# Substitutions in a nanobody designed against a RES domain-containing protein

The target was a RES domain-containing protein from Pseudomonadota: MEVRNTQQRLEVAAIHRWSVAQVRLGLLEESPNWDADSPWHNSRFRDPASGQAWVVYVADHAWSGEVRLLDGRAPG

The starting nanobody, numbered sequentially like the target, was: QVKLQQSGGGLVQPGGSLRLSCAASESILSLDILGWYRQAPGNQRELVATIIEGGLTRYADSVKGRFTISRDNAKNTVYLQMNNLEPGDTAVYYCNLIRMYSRDNLDAYWGQGTQVTVSS

Computed backbone of the complex, before any changes:
Amino acid sequence: MEVRNTQQRLEVAAIHRWSVAQVRLGLLEESPNWDADSPWHNSRFRDPASGQAWVVYVADHAWSGEVRLLDGRAPG
Amino acid sequence: QVKLQQSGGGLVQPGGSLRLSCAASESILSLDILGWYRQAPGNQRELVATIIEGGLTRYADSVKGRFTISRDNAKNTVYLQMNNLEPGDTAVYYCNLIRMYSRDNLDAYWGQGTQVTVSS
């Protein structure tokens, strides 16, 4: 999967929507509120087939949000 | 409601190419999530490629650089171009369309599947 680091609002939203859809299909795992110290709503998504993981920080009107890859060293 | 009709596939030698097509019975919307999945016998279904809003694409690591997903909205069709095929690509391939209304409300549509067999 070619999920990439980004802070572009439309791209963050698209990756977030895709990630949520894959969780509903049972193809990804989600850990809500993964970064508990963040002031932004966030979720960690993980592909169990590859072990790849990323965090989505949800945009608000002041910030575009962020997708951040977790180089395989993220906690489970 | 949306029907996905697949075509393409078949038997090919290693190093060969195939193009899979998936025609939707209705217009494909800009926010629809389109994908190709595959399943080999005894394995779980895996995502091969997806194309989402903004033309963003994602590929499984095993196919990156060899496969290309694309869409033709005028023909309501999504394609998977498969180059340099390997025996490990042998599987039934499924196209998928996800129309998401909210986090908890989506419709998922699946094509009927097409066999791809790569053998020497």

All structures and effects on binding described here were computed, and none was measured.

## 1. T50P

In the starting design, which served as the first template, Thr50 of CDR2 rested against the target's Trp18. With proline in its place, the variant ranked about the same and was not carried forward. Pro50 kept the contact and also reached the target's Met1, suggesting that a compact side chain sufficed here without a hydroxyl group.

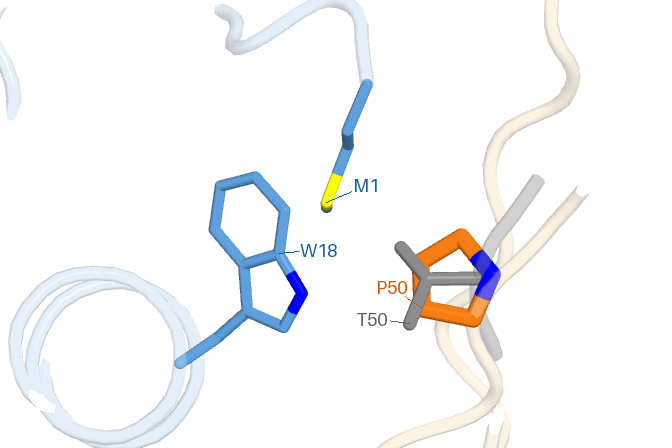
T50P beside target Met1 and Trp18, with the old side chain in gray, the new one in orange and target residues in blue. Only one of the repeated predictions is pictured each time, with dashes for its possible hydrogen bonds; the text goes by what most predictions agree on, which may be fewer bonds.

## 2. R58I

Arg58 of CDR2, which lay against the target's Met1, Val3, Ile15 and Trp18, was replaced with isoleucine. This variant ranked far better and became the template. Ile58 retained only the contact with Trp18, while the binder's Tyr59 gained a backbone-to-backbone hydrogen bond with the target's Glu2. The substitution probably removed the cost of holding a charge against a nonpolar patch, and may have let the two backbones meet.

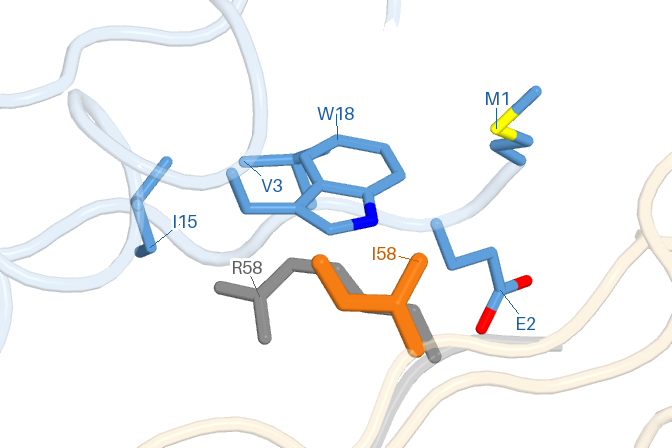
R58I with target Met1, Glu2, Val3, Ile15 and Trp18.

## 3. I33N

Asparagine was substituted for Ile33, a CDR1 residue touching the target's Trp18. The result ranked worse than the template. Asn33 still met the ring, but the binder's Leu31 lost its backbone hydrogen bond to target Arg17, and its Arg103 lost both a contact with target Val20 and a salt bridge to target Glu30. A polar amide was probably a poorer partner for tryptophan and may have unsettled the nearby loops.

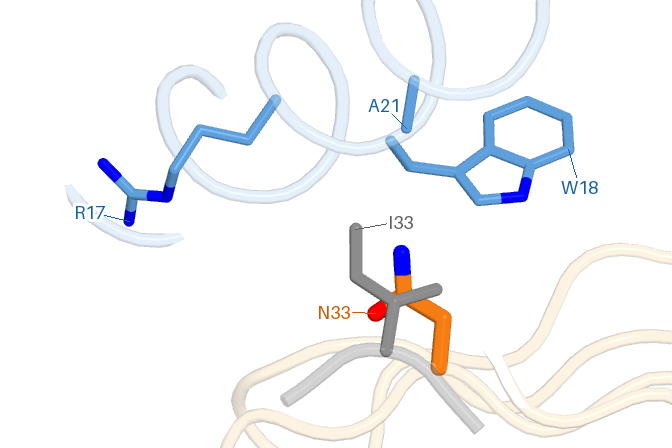
I33N with target Arg17, Trp18 and Ala21.

## 4. I98V

Ile98 of CDR3 sat against Ala21 and Leu25 of the target helix. Shortening it to valine left the ranking essentially unchanged, and isoleucine was retained. Val98 only grazed the same residues, so close packing at this position appeared to contribute little.

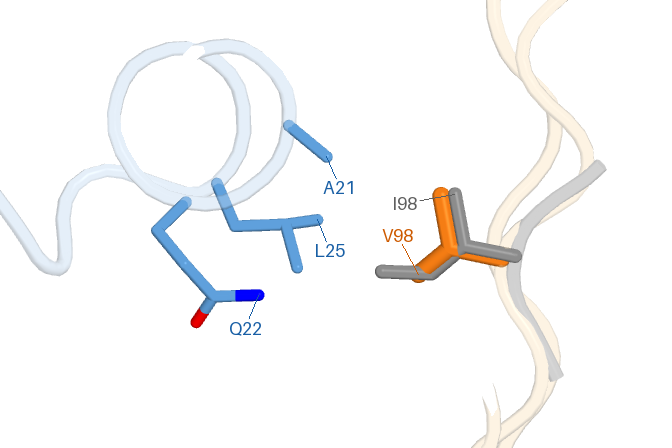
I98V with target Ala21, Gln22 and Leu25.

## 5. L106H

Leu106, also in CDR3, contacted the target's Ala21 and Arg24. The histidine variant ranked worse. His106 touched only Arg24; elsewhere, the binder's Met100 parted from Ala21, and its Ile33 met target Arg17 while its Leu31 lost the hydrogen bond to that residue. A flat, polar ring probably fitted this stretch of helix less well than an aliphatic side chain.

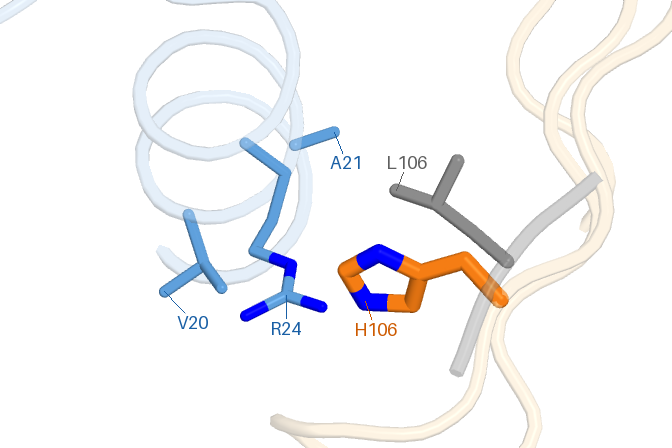
L106H with target Val20, Ala21 and Arg24.

## 6. T50M

Thr50, adjoining the target's Trp18, was next changed to methionine, and the variant ranked worse than the template. Met50 stayed on the ring, but the binder's Met100 no longer reached target Arg17. Since proline had been tolerated, the longer side chain may have crowded a space suited to small residues.

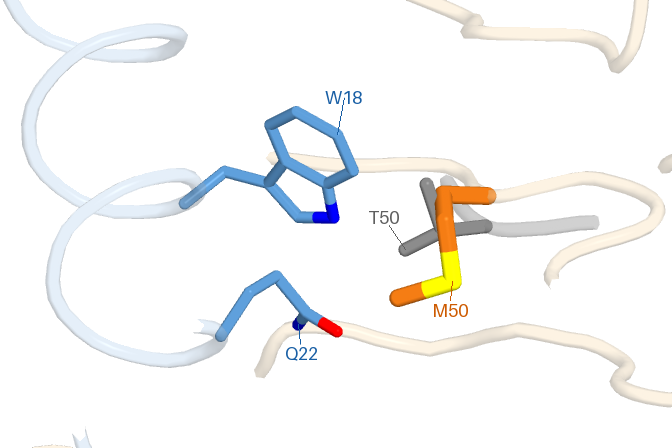
T50M with target Trp18 and Gln22.

## 7. L106K

Lysine replaced Leu106 at its site against the target's Ala21 and Arg24. The design ranked worse for the change. Lys106 made no lasting contact with the target, and the binder's Asp104 lost its backbone hydrogen bond to Arg24. The likely causes were the loss of nonpolar packing and the placement of a positive charge near an arginine.

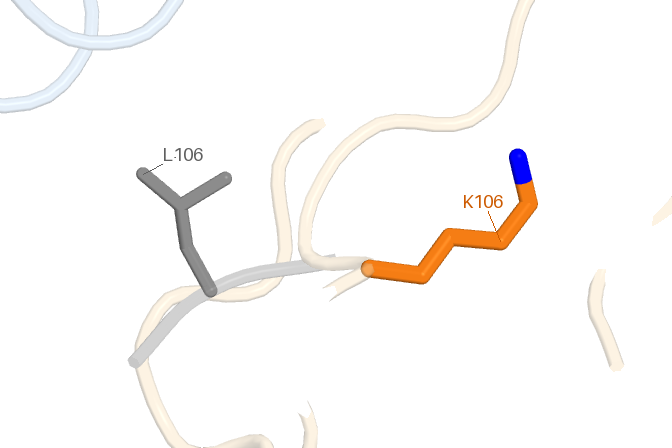
L106K, with the old binder laid onto the new pose and no target residue near enough to be drawn.

## 8. L56P

Leu56 of CDR2, in contact with the target's Glu11 and Ile15, was exchanged for proline. This variant ranked worse. Pro56 preserved those contacts, but the binder's Glu53 left target Ala14 and traded its salt bridge with target Arg17 for a backbone hydrogen bond. The binder's Ile33 also met Arg17, while its Leu31 lost the hydrogen bond there. Proline's restricted backbone may have reshaped the loop.

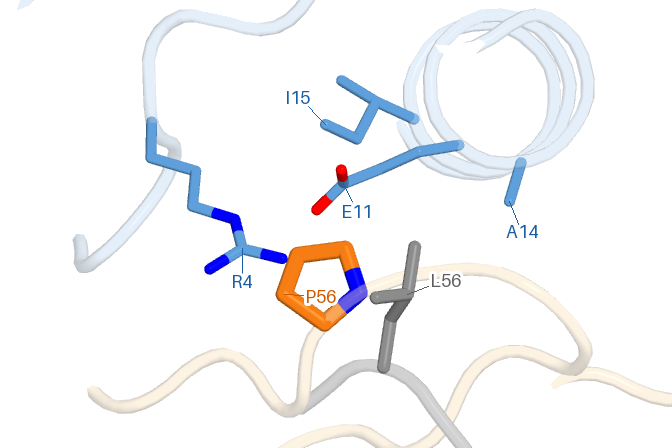
L56P with target Arg4, Glu11, Ala14 and Ile15.

## 9. I58L

Ile58, which leaned on the target's Trp18, was converted to its isomer leucine. The two designs ranked about level, so the template stood. Leu58 touched the target's Val3 as well as Trp18, and nonpolar character seemed to matter more than the position of the branch.

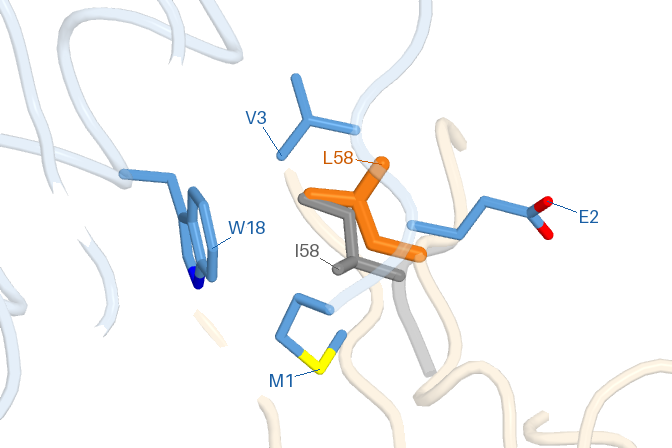
I58L with target Met1, Glu2, Val3 and Trp18.

## 10. I58K

The same isoleucine beside target Trp18 was then replaced with lysine. The variant ranked far worse. Lys58 contacted the target's Val3 and Trp18 and formed a backbone-to-backbone hydrogen bond with its Met1, although the binder's Leu47 lost contact with that methionine. Together with the original arginine, this suggested that a long, positively charged side chain was costly here despite its additional contacts.

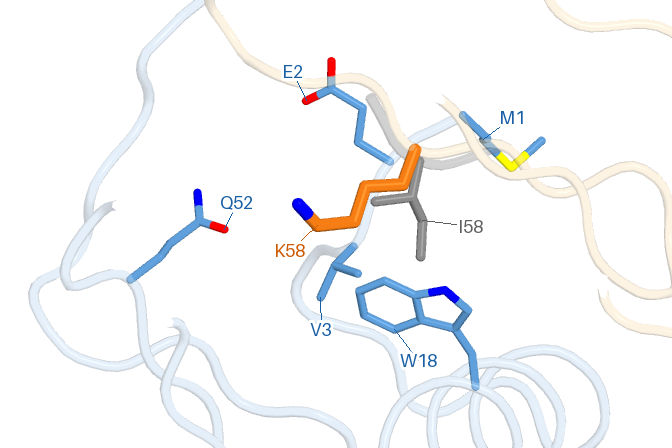
I58K with target Met1, Glu2, Val3, Trp18 and Gln52.

## 11. I58G

Glycine at position 58 removed the side chain that had lain against the target's Trp18. Relative to the template, it ranked worse. Gly58 merely brushed the target's Met1 and Glu2, and the binder's Thr50 gained a contact with Met1. Absence of charge was apparently not enough, and nonpolar bulk against the tryptophan probably had value of its own.

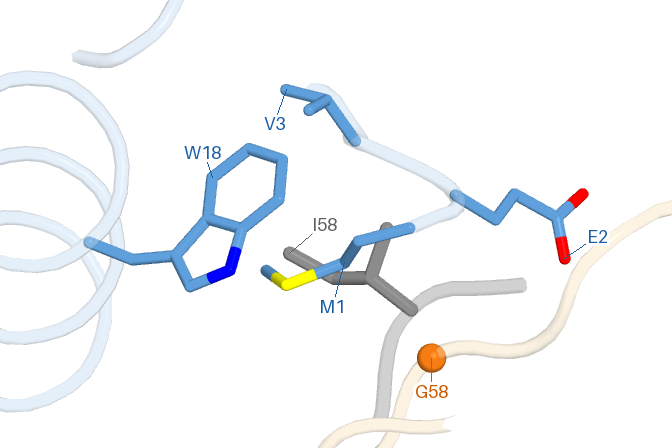
I58G with target Met1, Glu2, Val3 and Trp18.

## 12. E53Y

Glu53 of CDR2 touched the target's Ala14 and formed a salt bridge with its Arg17. A tyrosine here made no appreciable difference to the ranking and was not adopted. Tyr53 lay against target Leu10 instead, while the binder's Leu31 gained packing with Arg17 and its Met100 lost contact with target Ala21. Either the salt bridge was worth little or the new packing offset its loss.

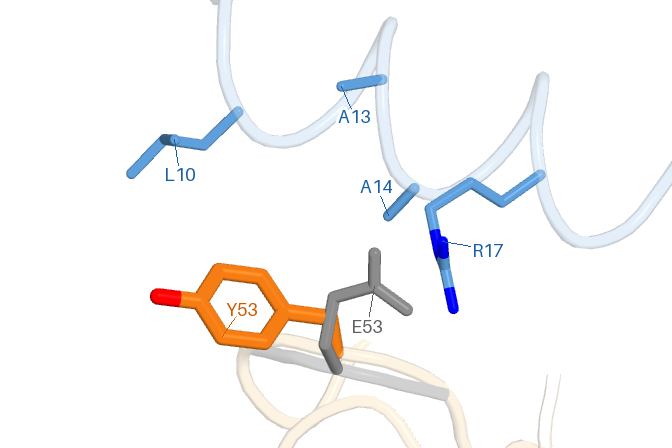
E53Y with target Leu10, Ala13, Ala14 and Arg17.

## 13. M100A

Met100 of CDR3, which spanned the target's Arg17, Val20 and Ala21, was truncated to alanine. The shortened variant ranked worse. Ala100 had no persistent target contact, and the binder's Arg103 lost its interactions with target Val20 and Glu30, although its Ile58 gained a contact with target Met1. Methionine probably both covered the helix and helped to position the rest of the loop.

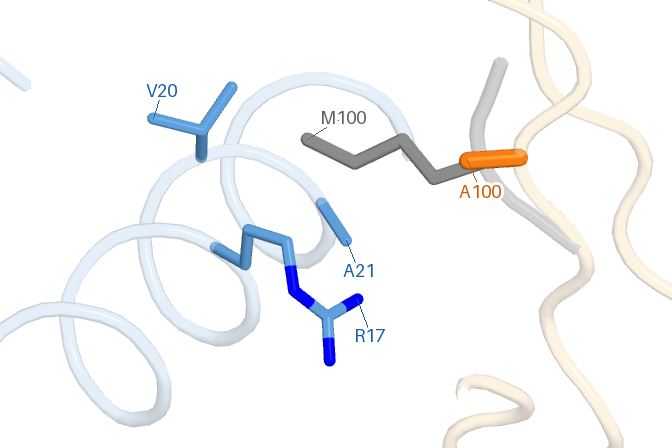
M100A with target Arg17, Val20 and Ala21.

## 14. I52R

Arginine was introduced at Ile52, a CDR2 residue set against the target's Ala14 and Trp18. It ranked worse than isoleucine. Arg52 kept those partners, the binder's Tyr37 reached target Leu25, and its Thr50 gained a hydrogen bond to Trp18. However, the binder's Tyr59 lost its backbone bond to target Glu2, and its Leu106 left target Ala21. As at position 58, a long cation seemed ill suited to the surroundings of the tryptophan.

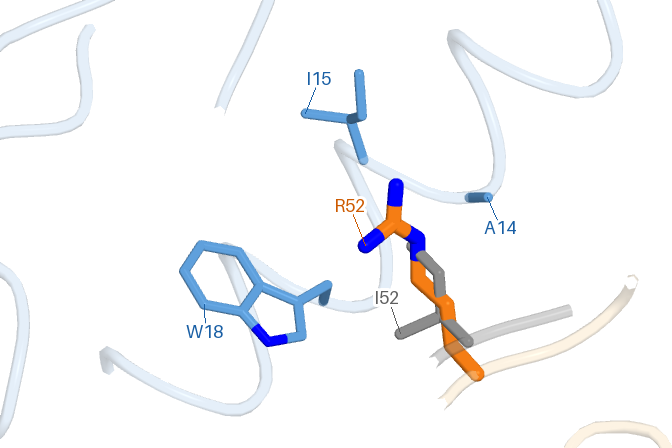
I52R with target Ala14, Ile15 and Trp18.

## 15. A108I

Ala108 of CDR3 made only glancing contact with the target's Leu25. With isoleucine there, the variant ranked better and became the new template. Ile108 and the binder's Tyr37 both settled against Leu25, while its Asp104 lost the backbone hydrogen bond to target Arg24. Fuller burial of the leucine probably outweighed that loss.

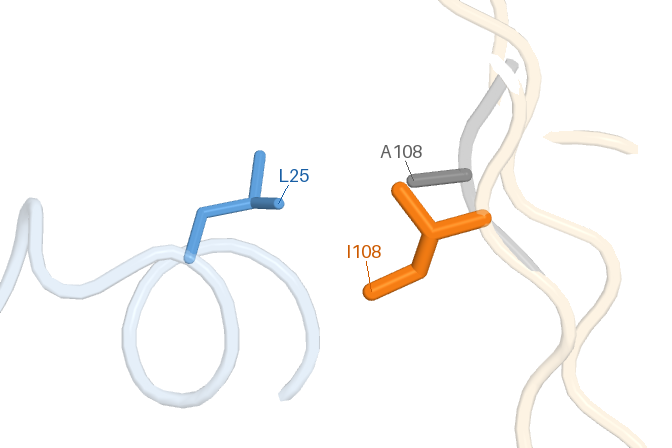
A108I with target Leu25.

## 16. I58K

In the template carrying Ile108, lysine was substituted for Ile58, which still contacted the target's Trp18. Once again the variant ranked far worse. Lys58 touched only Trp18, and the binder's Leu106 lost contact with target Ala21. These small differences hardly explained so large a penalty, which more plausibly arose from the charge in a nonpolar site.

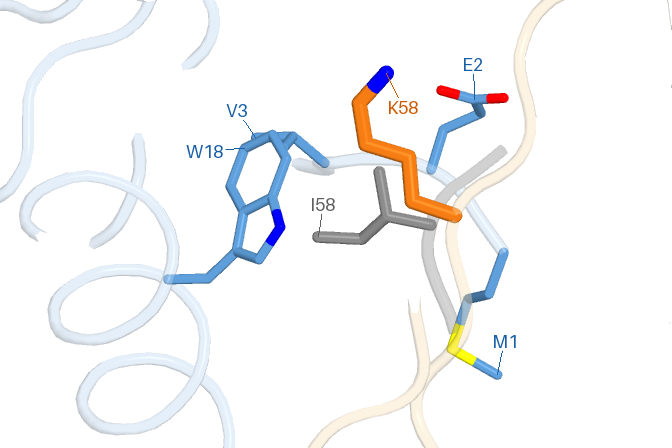
I58K with target Met1, Glu2, Val3 and Trp18.

## 17. L106I

Leu106, lying against the target's Ala21 and Arg24, was changed to isoleucine. The variant ranked on a par with the template, which kept its leucine. Ile106 touched only Arg24, which the binder's Ile108 now also reached. Because histidine had likewise lost Ala21 yet ranked worse, aliphatic character probably counted for more than that particular contact.

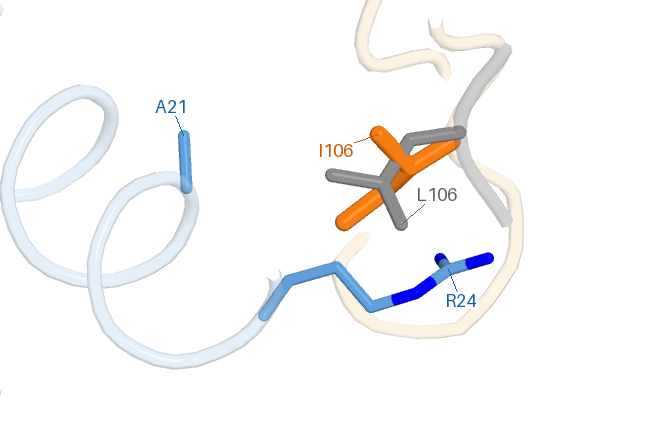
L106I with target Ala21 and Arg24.

## 18. I52L

Leucine took the place of Ile52 beside the target's Ala14 and Trp18. The ranking scarcely moved, and the substitution was set aside. Leu52 preserved the local contacts, although the binder's Leu106 parted from target Ala21 and its Trp110 from target Leu25. Either branched nonpolar residue appeared to serve.

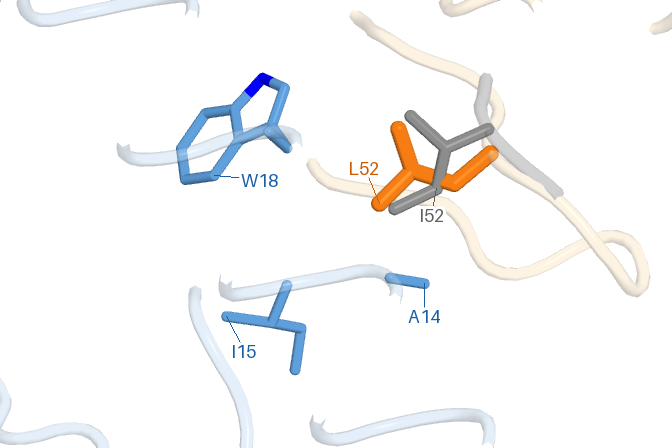
I52L with target Ala14, Ile15 and Trp18.

## The final design and the preferences of the target

The best design, from variant 15, combined R58I and A108I. It ranked far better than the starting nanobody, and its interface was predicted with confidence.

Its sequence was: QVKLQQSGGGLVQPGGSLRLSCAASESILSLDILGWYRQAPGNQRELVATIIEGGLTIYADSVKGRFTISRDNAKNTVYLQMNNLEPGDTAVYYCNLIRMYSRDNLDIYWGQGTQVTVSS

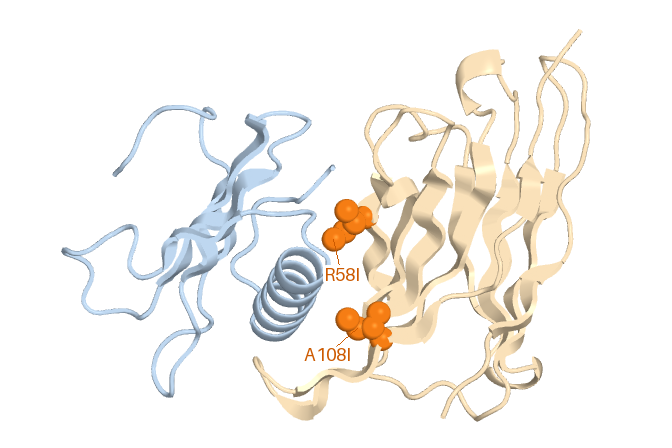
The final complex, with the target in pale blue, the binder in pale orange and the side chains that differ from the start as orange spheres.

The predictions favored nonpolar coverage of the target helix from Ala14 to Leu25, above all around Trp18. That ring was surrounded by the binder's Ile33, Leu47, Thr50, Ile52 and Ile58. Isoleucine or leucine suited positions 52 and 58, isoleucine was preferred to asparagine at 33, and a compact residue suited 50. Further along the helix, the models favored the reach of methionine at binder position 100, leucine or isoleucine at 106, and isoleucine at 108 against target Leu25. Position 98 tolerated valine.

Polar contacts accompanied this packing. The binder's Tyr37 and the backbone of its Tyr59 formed hydrogen bonds with target Gln22 and Glu2, respectively, and its Glu53, Lys64 and Arg103 formed salt bridges with target Arg17, Glu2 and Glu30. Of these binder residues only Glu53 was varied, and it proved replaceable by tyrosine.

The predictions weighed most heavily against a positive charge at binder position 58. They also disfavored arginine at 52, lysine or histidine at 106, methionine at 50, proline at 56, and stripping back the side chain at 58 or 100. Overall, they favored uncharged, aliphatic side chains sized to fit against the helix.